# Reshaping a nanobody against a GNAT family N-acetyltransferase

The target is a GNAT family N-acetyltransferase from Catenulispora.

Target sequence: MDPHSAATESIVSLTPSELVGLREELIAVAAEAFSAPPWNEGPDDAAGLVDGMLGKVERRDFTAVAAFDDGRLAGFAYGHTGSTTAGLHPGPLAPAEAFEVIELAVATAYQGRGIGRMLHNALIAHAPSPRMLLTHHEAPARGAYARWGWTEVASVTTLSGHERVLMQKA

Starting nanobody, numbered sequentially along the chain: QVQLQESGGGLVQAGGSLRLSCAASGSIRSFPAVGWYRQAPGKQRELVAVIRFGSTDYADSVKGRFTISRDNAKNTVYLQMDSLRPEDTAVYYCNAETSEYSVDGYWGQGTQVTVSS

Predicted complex (target, then binder):
Amino acid sequence: MDPHSAATESIVSLTPSELVGLREELIAVAAEAFSAPPWNEGPDDAAGLVDGMLGKVERRDFTAVAAFDDGRLAGFAYGHTGSTTAGLHPGPLAPAEAFEVIELAVATAYQGRGIGRMLHNALIAHAPSPRMLLTHHEAPARGAYARWGWTEVASVTTLSGHERVLMQKA
Amino acid sequence: QVQLQESGGGLVQAGGSLRLSCAASGSIRSFPAVGWYRQAPGKQRELVAVIRFGSTDYADSVKGRFTISRDNAKNTVYLQMDSLRPEDTAVYYCNAETSEYSVDGYWGQGTQVTVSS
Repeated sequence: MDPHSAATESIVSLTPSELVGLREELIAVAAEAFSAPPWNEGPDDAAGLVDGMLGKVERRDFTAVAAFDDGRLAGFAYGHTGSTTAGLHPGPLAPAEAFEVIELAVATAYQGRGIGRMLHNALIAHAPSPRMLLTHHEAPARGAYARWGWTEVASVTTLSGHERVLMQKA
Repeated sequence: QVQLQESGGGLVQAGGSLRLSCAASGSIRSFPAVGWYRQAPGKQRELVAVIRFGSTDYADSVKGRFTISRDNAKNTVYLQMDSLRPEDTAVYYCNAETSEYSVDGYWGQGTQVTVSS
């Protein structure tokens, strides 16, 4: 897709103050992105997800990026350095920590236009190596991450009892 | 910022017992799940036991021998390990999740458990 032929999407980094100001828009995007299978999340889950992100803005290497179409929020992604996903890595050379991609969400109306890839690339451009994420084995994003150069490391079980695919990118 | 500190590891003979503690610098009542993983040399890190609001769950290999419990007043989660076997030898890690739907949380540094035959 030629970016110049698309609508006026732009990818920007967001400061913590800007994230707070966009709280309701971020919730709306998360609600759309995660309401369908395999996630099946409700509106309160979306609020919890966004408020969780706002509580993490002081985490090391915290980065949030957003896509806007003519002023309308089309999607967002964020991550930070931490040990949560690295601690689940099964290998003997597991890193002590990694840049963790925590959320990547695109509003339903904007899906299928390459916005997810643009958000991913913007987030990763400033992320230190190694990078890790967890995704659902049935989520379309699993295949997208593989095409974007992520490697599947293992299936892992979280404390919440969810089985996830751990992926890594150098 | 929350920190988790494990203690109670050590060397024990097969058939013996140990109690691991995971003390949190913040309230563990606000975490949806707190639990223990273990990792033996050359093996994958595996979930051993978890305590959630109103429930507990265990790996099949430890059911009936291990008991997880929470003391909210002391901000501590315990793993009571009875009838220990050499295959329980591992580094045990405390983990606390901050959300049911977004895997993020805190890990302790680990405590070594060694079970001699």

All structures here are computed, and each change in binding reflects a model's assessment of the predicted interface, not a measurement.

## Trial 1: E97F/Y106R

E97F/Y106R is predicted to bind much more weakly than the starting design. In the binder's CDR3 loop, Glu97 hydrogen-bonds to target Leu159 and Ser160, while Tyr106 lies against target Arg59 and hydrogen-bonds to it. Phenylalanine cannot make the glutamate's bonds, and arginine would bring a positive charge toward Arg59. Either could matter, but the variant has no reliable pose to inspect.

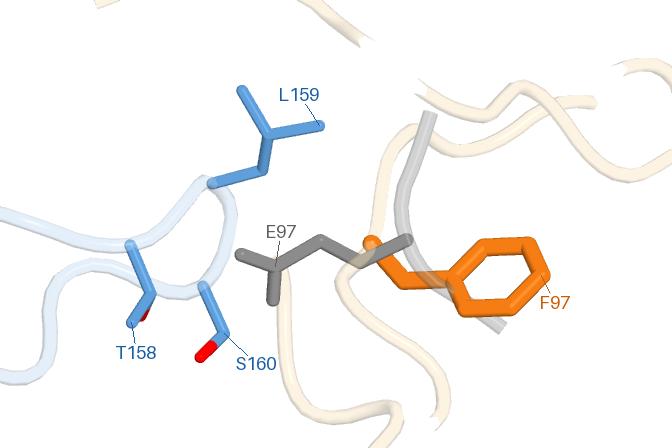
E97F near target Thr158, Leu159 and Ser160, with the old side chain in gray, the new one in orange and target residues in blue. These views use one predicted model apiece and draw its polar contacts as dashes; a bond that most other predictions lack is treated as absent in the text.

## Trial 2: D104T/G105V

Predicted affinity is far lower with D104T/G105V. Binder Asp104, in CDR3, forms salt bridges with target Lys56 and Arg59 and a hydrogen bond with His80, while the backbone of Gly105 bonds to target Thr84. Threonine gives up the charge, and valine may crowd a spot that suits glycine. The model cannot place this variant with confidence.

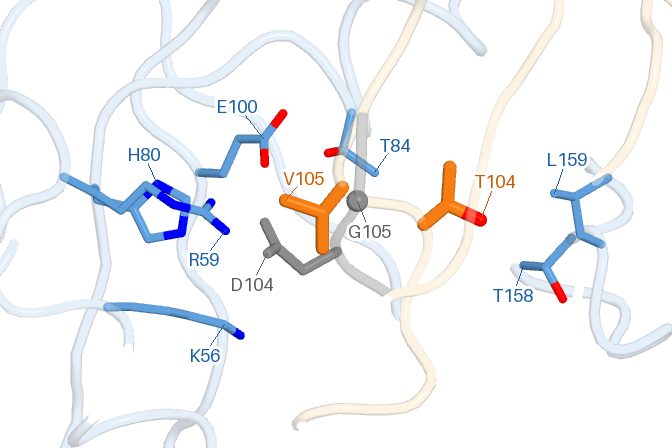
D104T/G105V laid onto the earlier pose, with target Lys56, Arg59, His80 and Thr84.

## Trial 3: R52I/D104P

R52I/D104P is predicted to be very harmful, and no dependable pose emerges. Binder Arg52, in CDR2, hydrogen-bonds to the backbone of target Leu159, which an isoleucine side chain cannot do. Proline removes the salt bridges of Asp104 and may also distort CDR3.

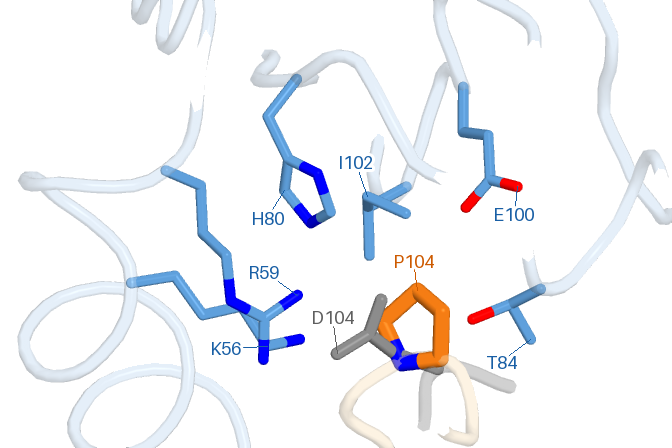
D104P laid onto the earlier pose, near target Lys56, Arg59 and His80.

## Trial 4: S102D/D104Y

With S102D/D104Y, the nanobody is predicted to bind more tightly, and this variant becomes the current lead. Binder Ser102 only grazed the target, whereas Asp102 forms a salt bridge with target Lys56. Tyr104 rests against target Thr84, Thr85, Glu100, Ile102 and Leu134, and hydrogen-bonds to the backbone of Val101 and Leu134.

The old Asp104 sat close to the like charge of target Glu100. The pair plausibly works by moving the acid away from that neighbor, keeping a partner for Lys56 and filling a partly hydrophobic site with a ring.

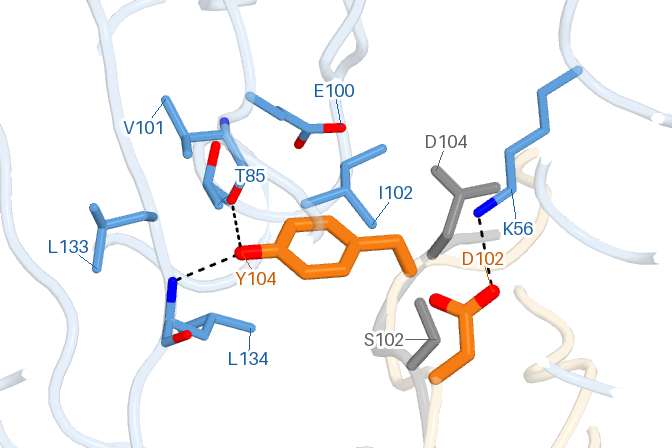
S102D/D104Y with target Lys56, Glu100, Ile102 and Leu134.

## Trial 5: P32D/T98S

Adding P32D/T98S to the current lead lowers predicted affinity sharply and leaves the pose uncertain. Neither binder Pro32 in CDR1 nor Thr98 in CDR3 has a consistent contact with the target, so lost contacts do not explain this. The two may instead help hold their loops in shape.

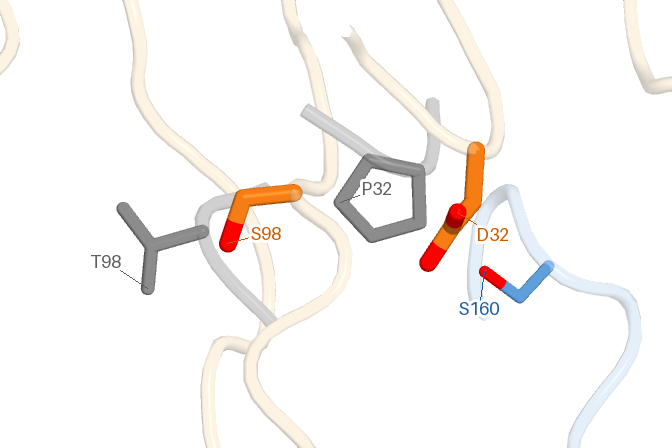
P32D/T98S, with target Ser160.

## Trial 6: V34M/E97A

The V34M/E97A variant is predicted to bind more weakly. Binder position 34, in CDR1, only brushes target Leu159 as either valine or methionine. Ala97 loses the glutamate's hydrogen bonds and close contact with target Leu159 and Ser160. Elsewhere, binder Tyr37, Tyr106 and Trp107 lose packing against target Leu88, Arg59 and Gly87, respectively, although Gln44 gains a bond to the backbone of target Ser155. The loss could stem from either change.

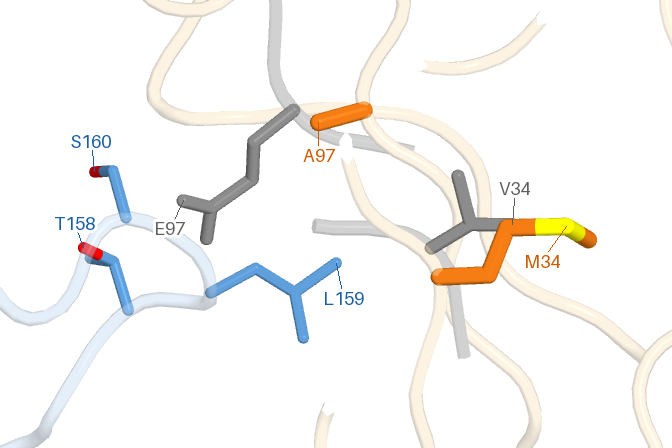
V34M/E97A beside target Thr158, Leu159 and Ser160.

## Trial 7: E97D/Y101G

E97D/Y101G is predicted to be harmful. The shorter Asp97 keeps the charge but not the hydrogen bonds to target Leu159 and Ser160. Glycine removes the CDR3 ring that lay against target Asp45, and probably makes the loop more flexible. Binder Val50 also slips off Leu159, and a gained bond from Gln44 to the target's Ser155 backbone does not appear to compensate.

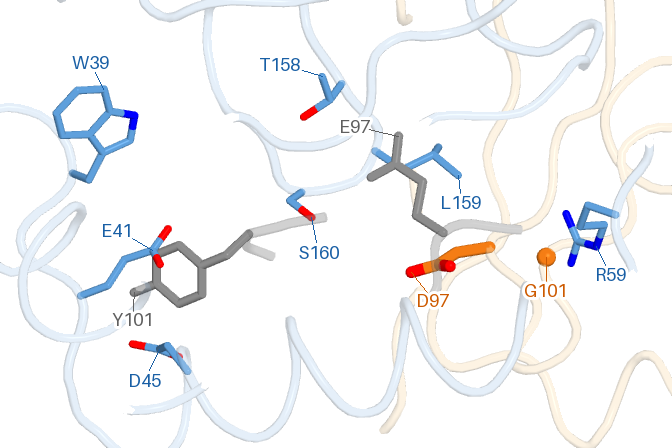
E97D/Y101G with target Asp45, Leu159 and Ser160.

## Trial 8: Y101L/Y104Q

Predicted affinity falls steeply with Y101L/Y104Q. Two binder tyrosines go at once: Tyr101, which meets target Asp45, and Tyr104, which fills the site around target Ile102 and Leu134. Neither replacement offers a broad aromatic face, a possible reason the model finds no convincing way to dock the variant.

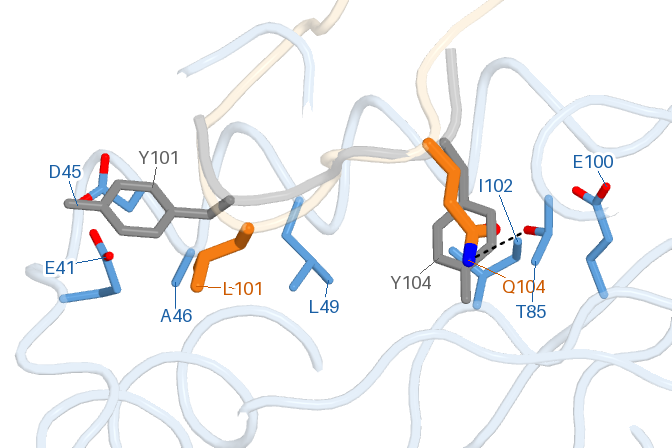
Y101L/Y104Q near target Asp45, Thr85, Glu100 and Ile102.

## Trial 9: E97A/E100S

E97A/E100S is predicted to bind much more tightly and becomes the current lead. Ala97 again gives up the hydrogen bonds to target Leu159 and Ser160, and binder position 100, in CDR3, has no lasting contact before or after.

The gains appear elsewhere. Binder Leu47 meets target Thr157, Arg52 bonds to the backbone of Ser160, and Val103 reaches Leu159. Meanwhile, binder Asn95 leaves Leu159, and Tyr104 loses its contact with Thr85 and its bond to Val101.

Removing two negative charges may help the loop settle against a surface that has acids of its own. However, E97A was also part of the predicted loss in trial 6, and E100S is not tested alone, so the credit belongs to the pair.

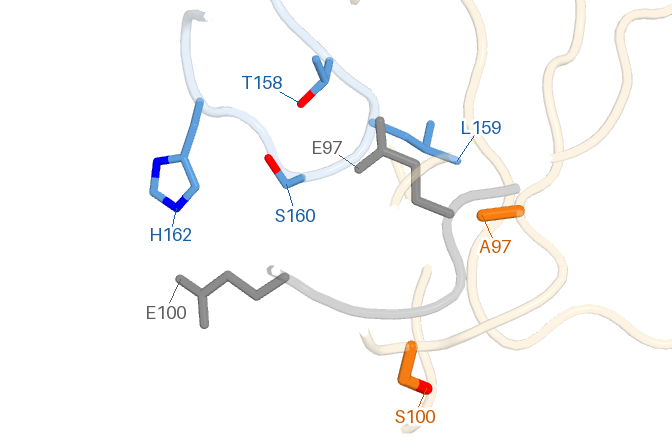
E97A/E100S with target Thr158, Leu159, Ser160 and His162.

## Trial 10: V50I/Y106S

V50I/Y106S is predicted to do considerable harm, with no trustworthy pose. Binder Val50, in CDR2, touches target Leu159, and isoleucine adds bulk there. Serine is probably too short to reproduce the packing and hydrogen bond between binder Tyr106 and target Arg59. As in trial 1, losing that tyrosine accompanies a large predicted drop, though again alongside another change.

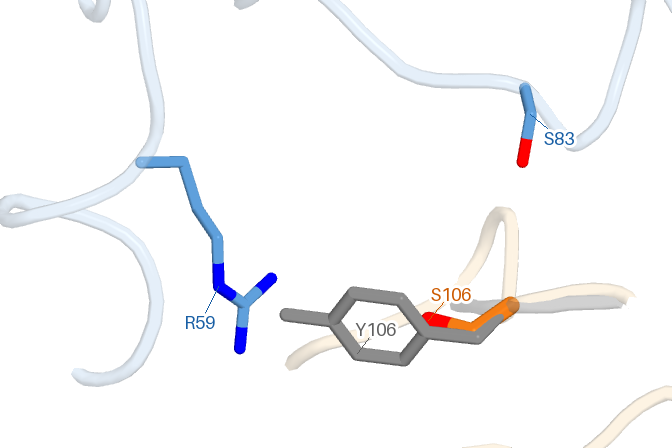
Y106S laid onto the earlier pose, with target Arg59 and Ser83.

## Trial 11: V50F/Y101Q

The nanobody is predicted to bind far more weakly with V50F/Y101Q. Phe50 touches both target Leu159 and Ser160, but binder Tyr37 loses its hydrogen bond to the Leu159 backbone, and Arg52 loses its bonds to both residues. The larger ring may push this stretch of target out of position. Gln101, meanwhile, contacts target Glu41 instead of Asp45 and Gly48, where the tyrosine lay.

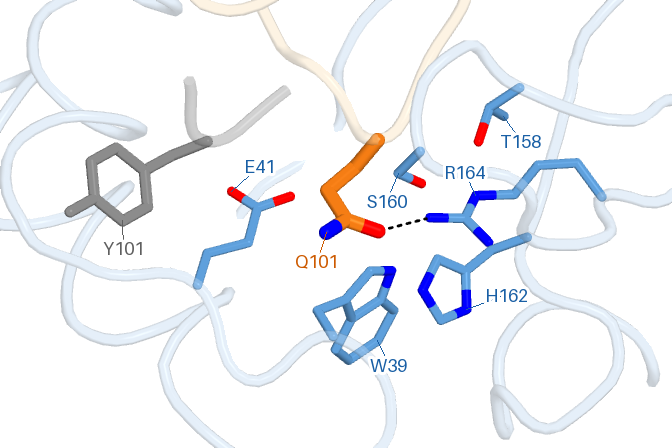
Y101Q, with the old binder laid onto the new pose, near target Trp39, Glu41 and Ser160.

## Trial 12: A33V/T98S

Predicted affinity is lower for A33V/T98S. Binder position 33, in CDR1, contacts target Leu159 as either alanine or valine, and Ser98, like the threonine, only skims target Arg59. Binder Asn95 and Tyr104 even regain contact with target Leu159 and Thr85, respectively. The contacts offer no clear explanation.

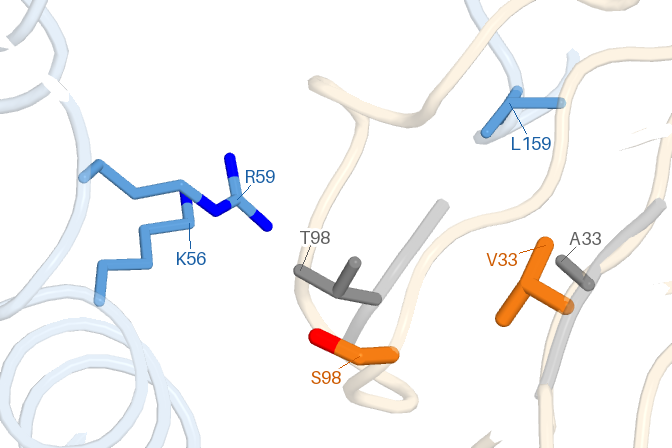
A33V/T98S with target Lys56, Arg59 and Leu159.

## Trial 13: T98D/Y104D

T98D/Y104D is predicted to bind much more weakly. Binder Asp98 gains a salt bridge with target Arg59, and Asp104 recovers its original bridges to Lys56 and Arg59. But the tyrosine's packing is gone, and an acid again sits near target Glu100. Binder Asp102 leaves Lys56 to hydrogen-bond with Thr158 and Ser160, while Tyr101 moves off Asp45 and Gly48. The extra salt bridges seem a poor trade for this rearranged loop.

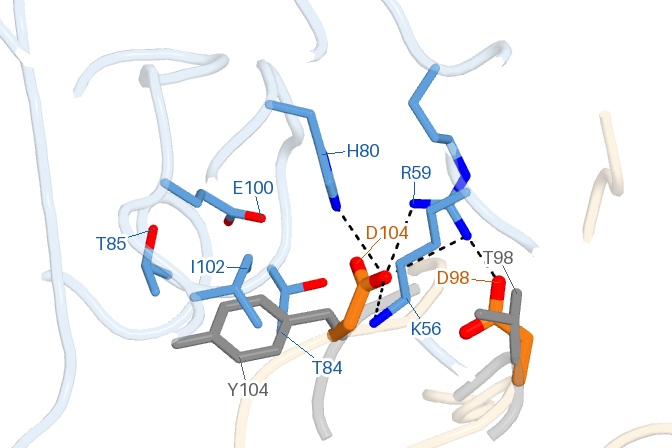
T98D/Y104D among target Lys56, Arg59, Glu100 and Ile102.

## Trial 14: T98E/Y104K

T98E/Y104K is predicted to be strongly harmful, and the model settles on no clear pose. In principle, binder Glu98 could pair with target Lys56 or Arg59, and Lys104 with target Glu100. Yet lysine lacks the ring that lay against Ile102 and Leu134, and its charge could end up near those same two basic residues.

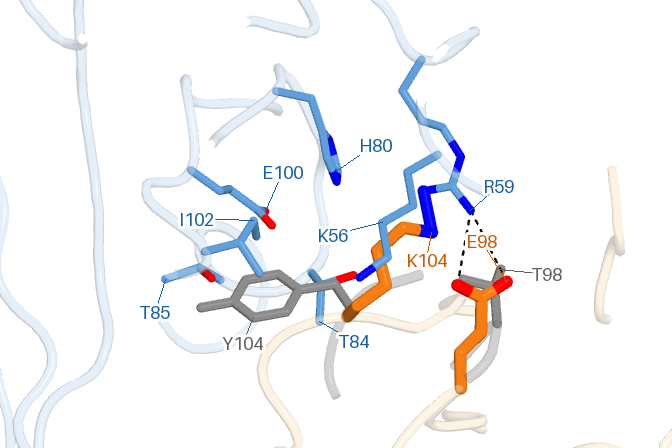
T98E/Y104K near target Lys56, Arg59, Glu100 and Ile102.

## Trial 15: T98D/D102G

With T98D/D102G, predicted affinity is lower. Binder Asp98 takes over the salt bridge to target Lys56, and the backbone of Gly102 hydrogen-bonds to target Thr158, Leu159 and Ser160. Binder Val103 loses its packing against those same three residues. That loss, or the flexibility of glycine, may outweigh the new bonds, including those from Tyr104 to the target's Val101 and Leu134 backbone.

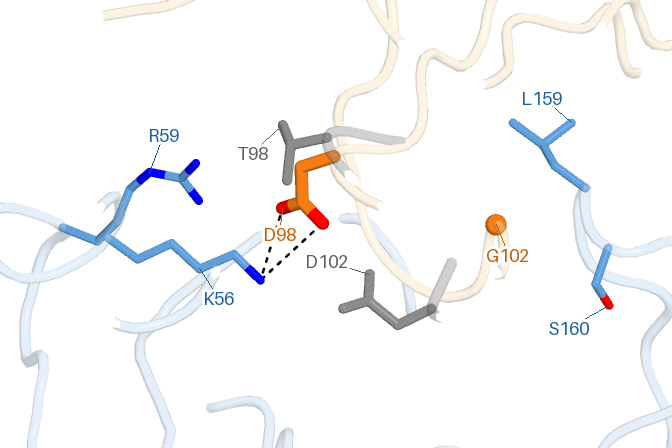
T98D/D102G, with the old binder laid onto the new pose, near target Lys56, Arg59, Leu159 and Ser160.

## Trial 16: S99N/Y104D

The S99N/Y104D variant is predicted to bind far more weakly. Binder position 99, in CDR3, makes only glancing contact either way. Asp104 again bridges to target Lys56 and Arg59 while sitting near Glu100, and binder Asp102 again loses Lys56. The pattern recurs from trial 13 with a different partner change, which points to Y104D as the likely cause.

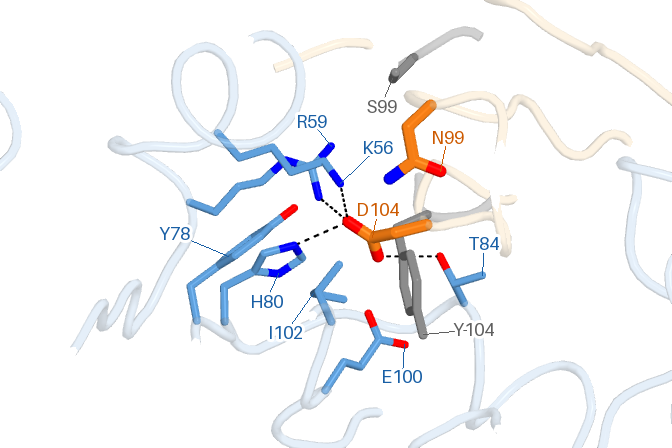
S99N/Y104D with target Lys56, Arg59, Thr84 and Glu100.

## What the predictions favor

The best design comes from trial 9. It carries E97A/E100S/S102D/D104Y and is predicted to bind much more tightly than the start, with a confidently modelled interface.

Final sequence: QVQLQESGGGLVQAGGSLRLSCAASGSIRSFPAVGWYRQAPGKQRELVAVIRFGSTDYADSVKGRFTISRDNAKNTVYLQMDSLRPEDTAVYYCNAATSSYDVYGYWGQGTQVTVSS

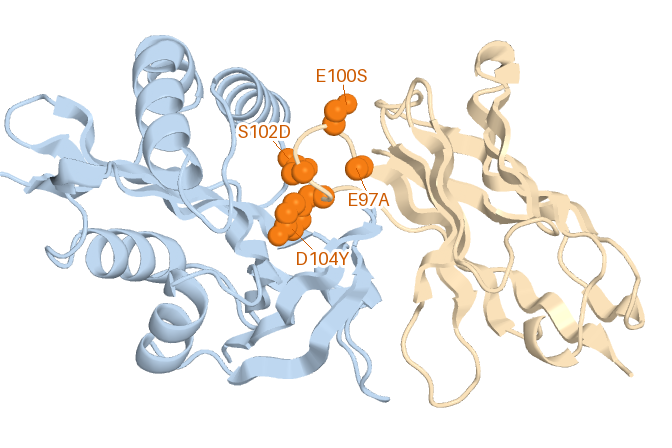
The whole final complex, with the target in pale blue, the binder in pale orange and side chains that differ from the start as orange spheres.

The predictions favor an aromatic ring at binder position 104, against target Thr84, Glu100, Ile102 and Leu134, with an acid at 102 to meet target Lys56. They also favor keeping binder Tyr101 against target Asp45 and Gly48, and Tyr106 against Arg59. Small neutral residues at binder positions 97 and 100 do well together. Because every trial makes two changes, these single-position preferences are inferences.

Target Leu159 is the other hub. Small hydrophobic side chains at binder positions 33, 50 and 103 surround it, while Tyr37 and Arg52 hydrogen-bond to its backbone. Binder Gly105 and the framework residues Gln44, Arg45, Leu47 and Trp107 complete the interface, along target Ser83 to Pro90 and at Ser155 and Thr157.

The changes to avoid, on these predictions, are added bulk around target Leu159, loss of the CDR3 tyrosines, and a charge of either sign at binder position 104. Extra acids at binder position 98 bring no predicted gain in the pairs tried, even when they form a salt bridge.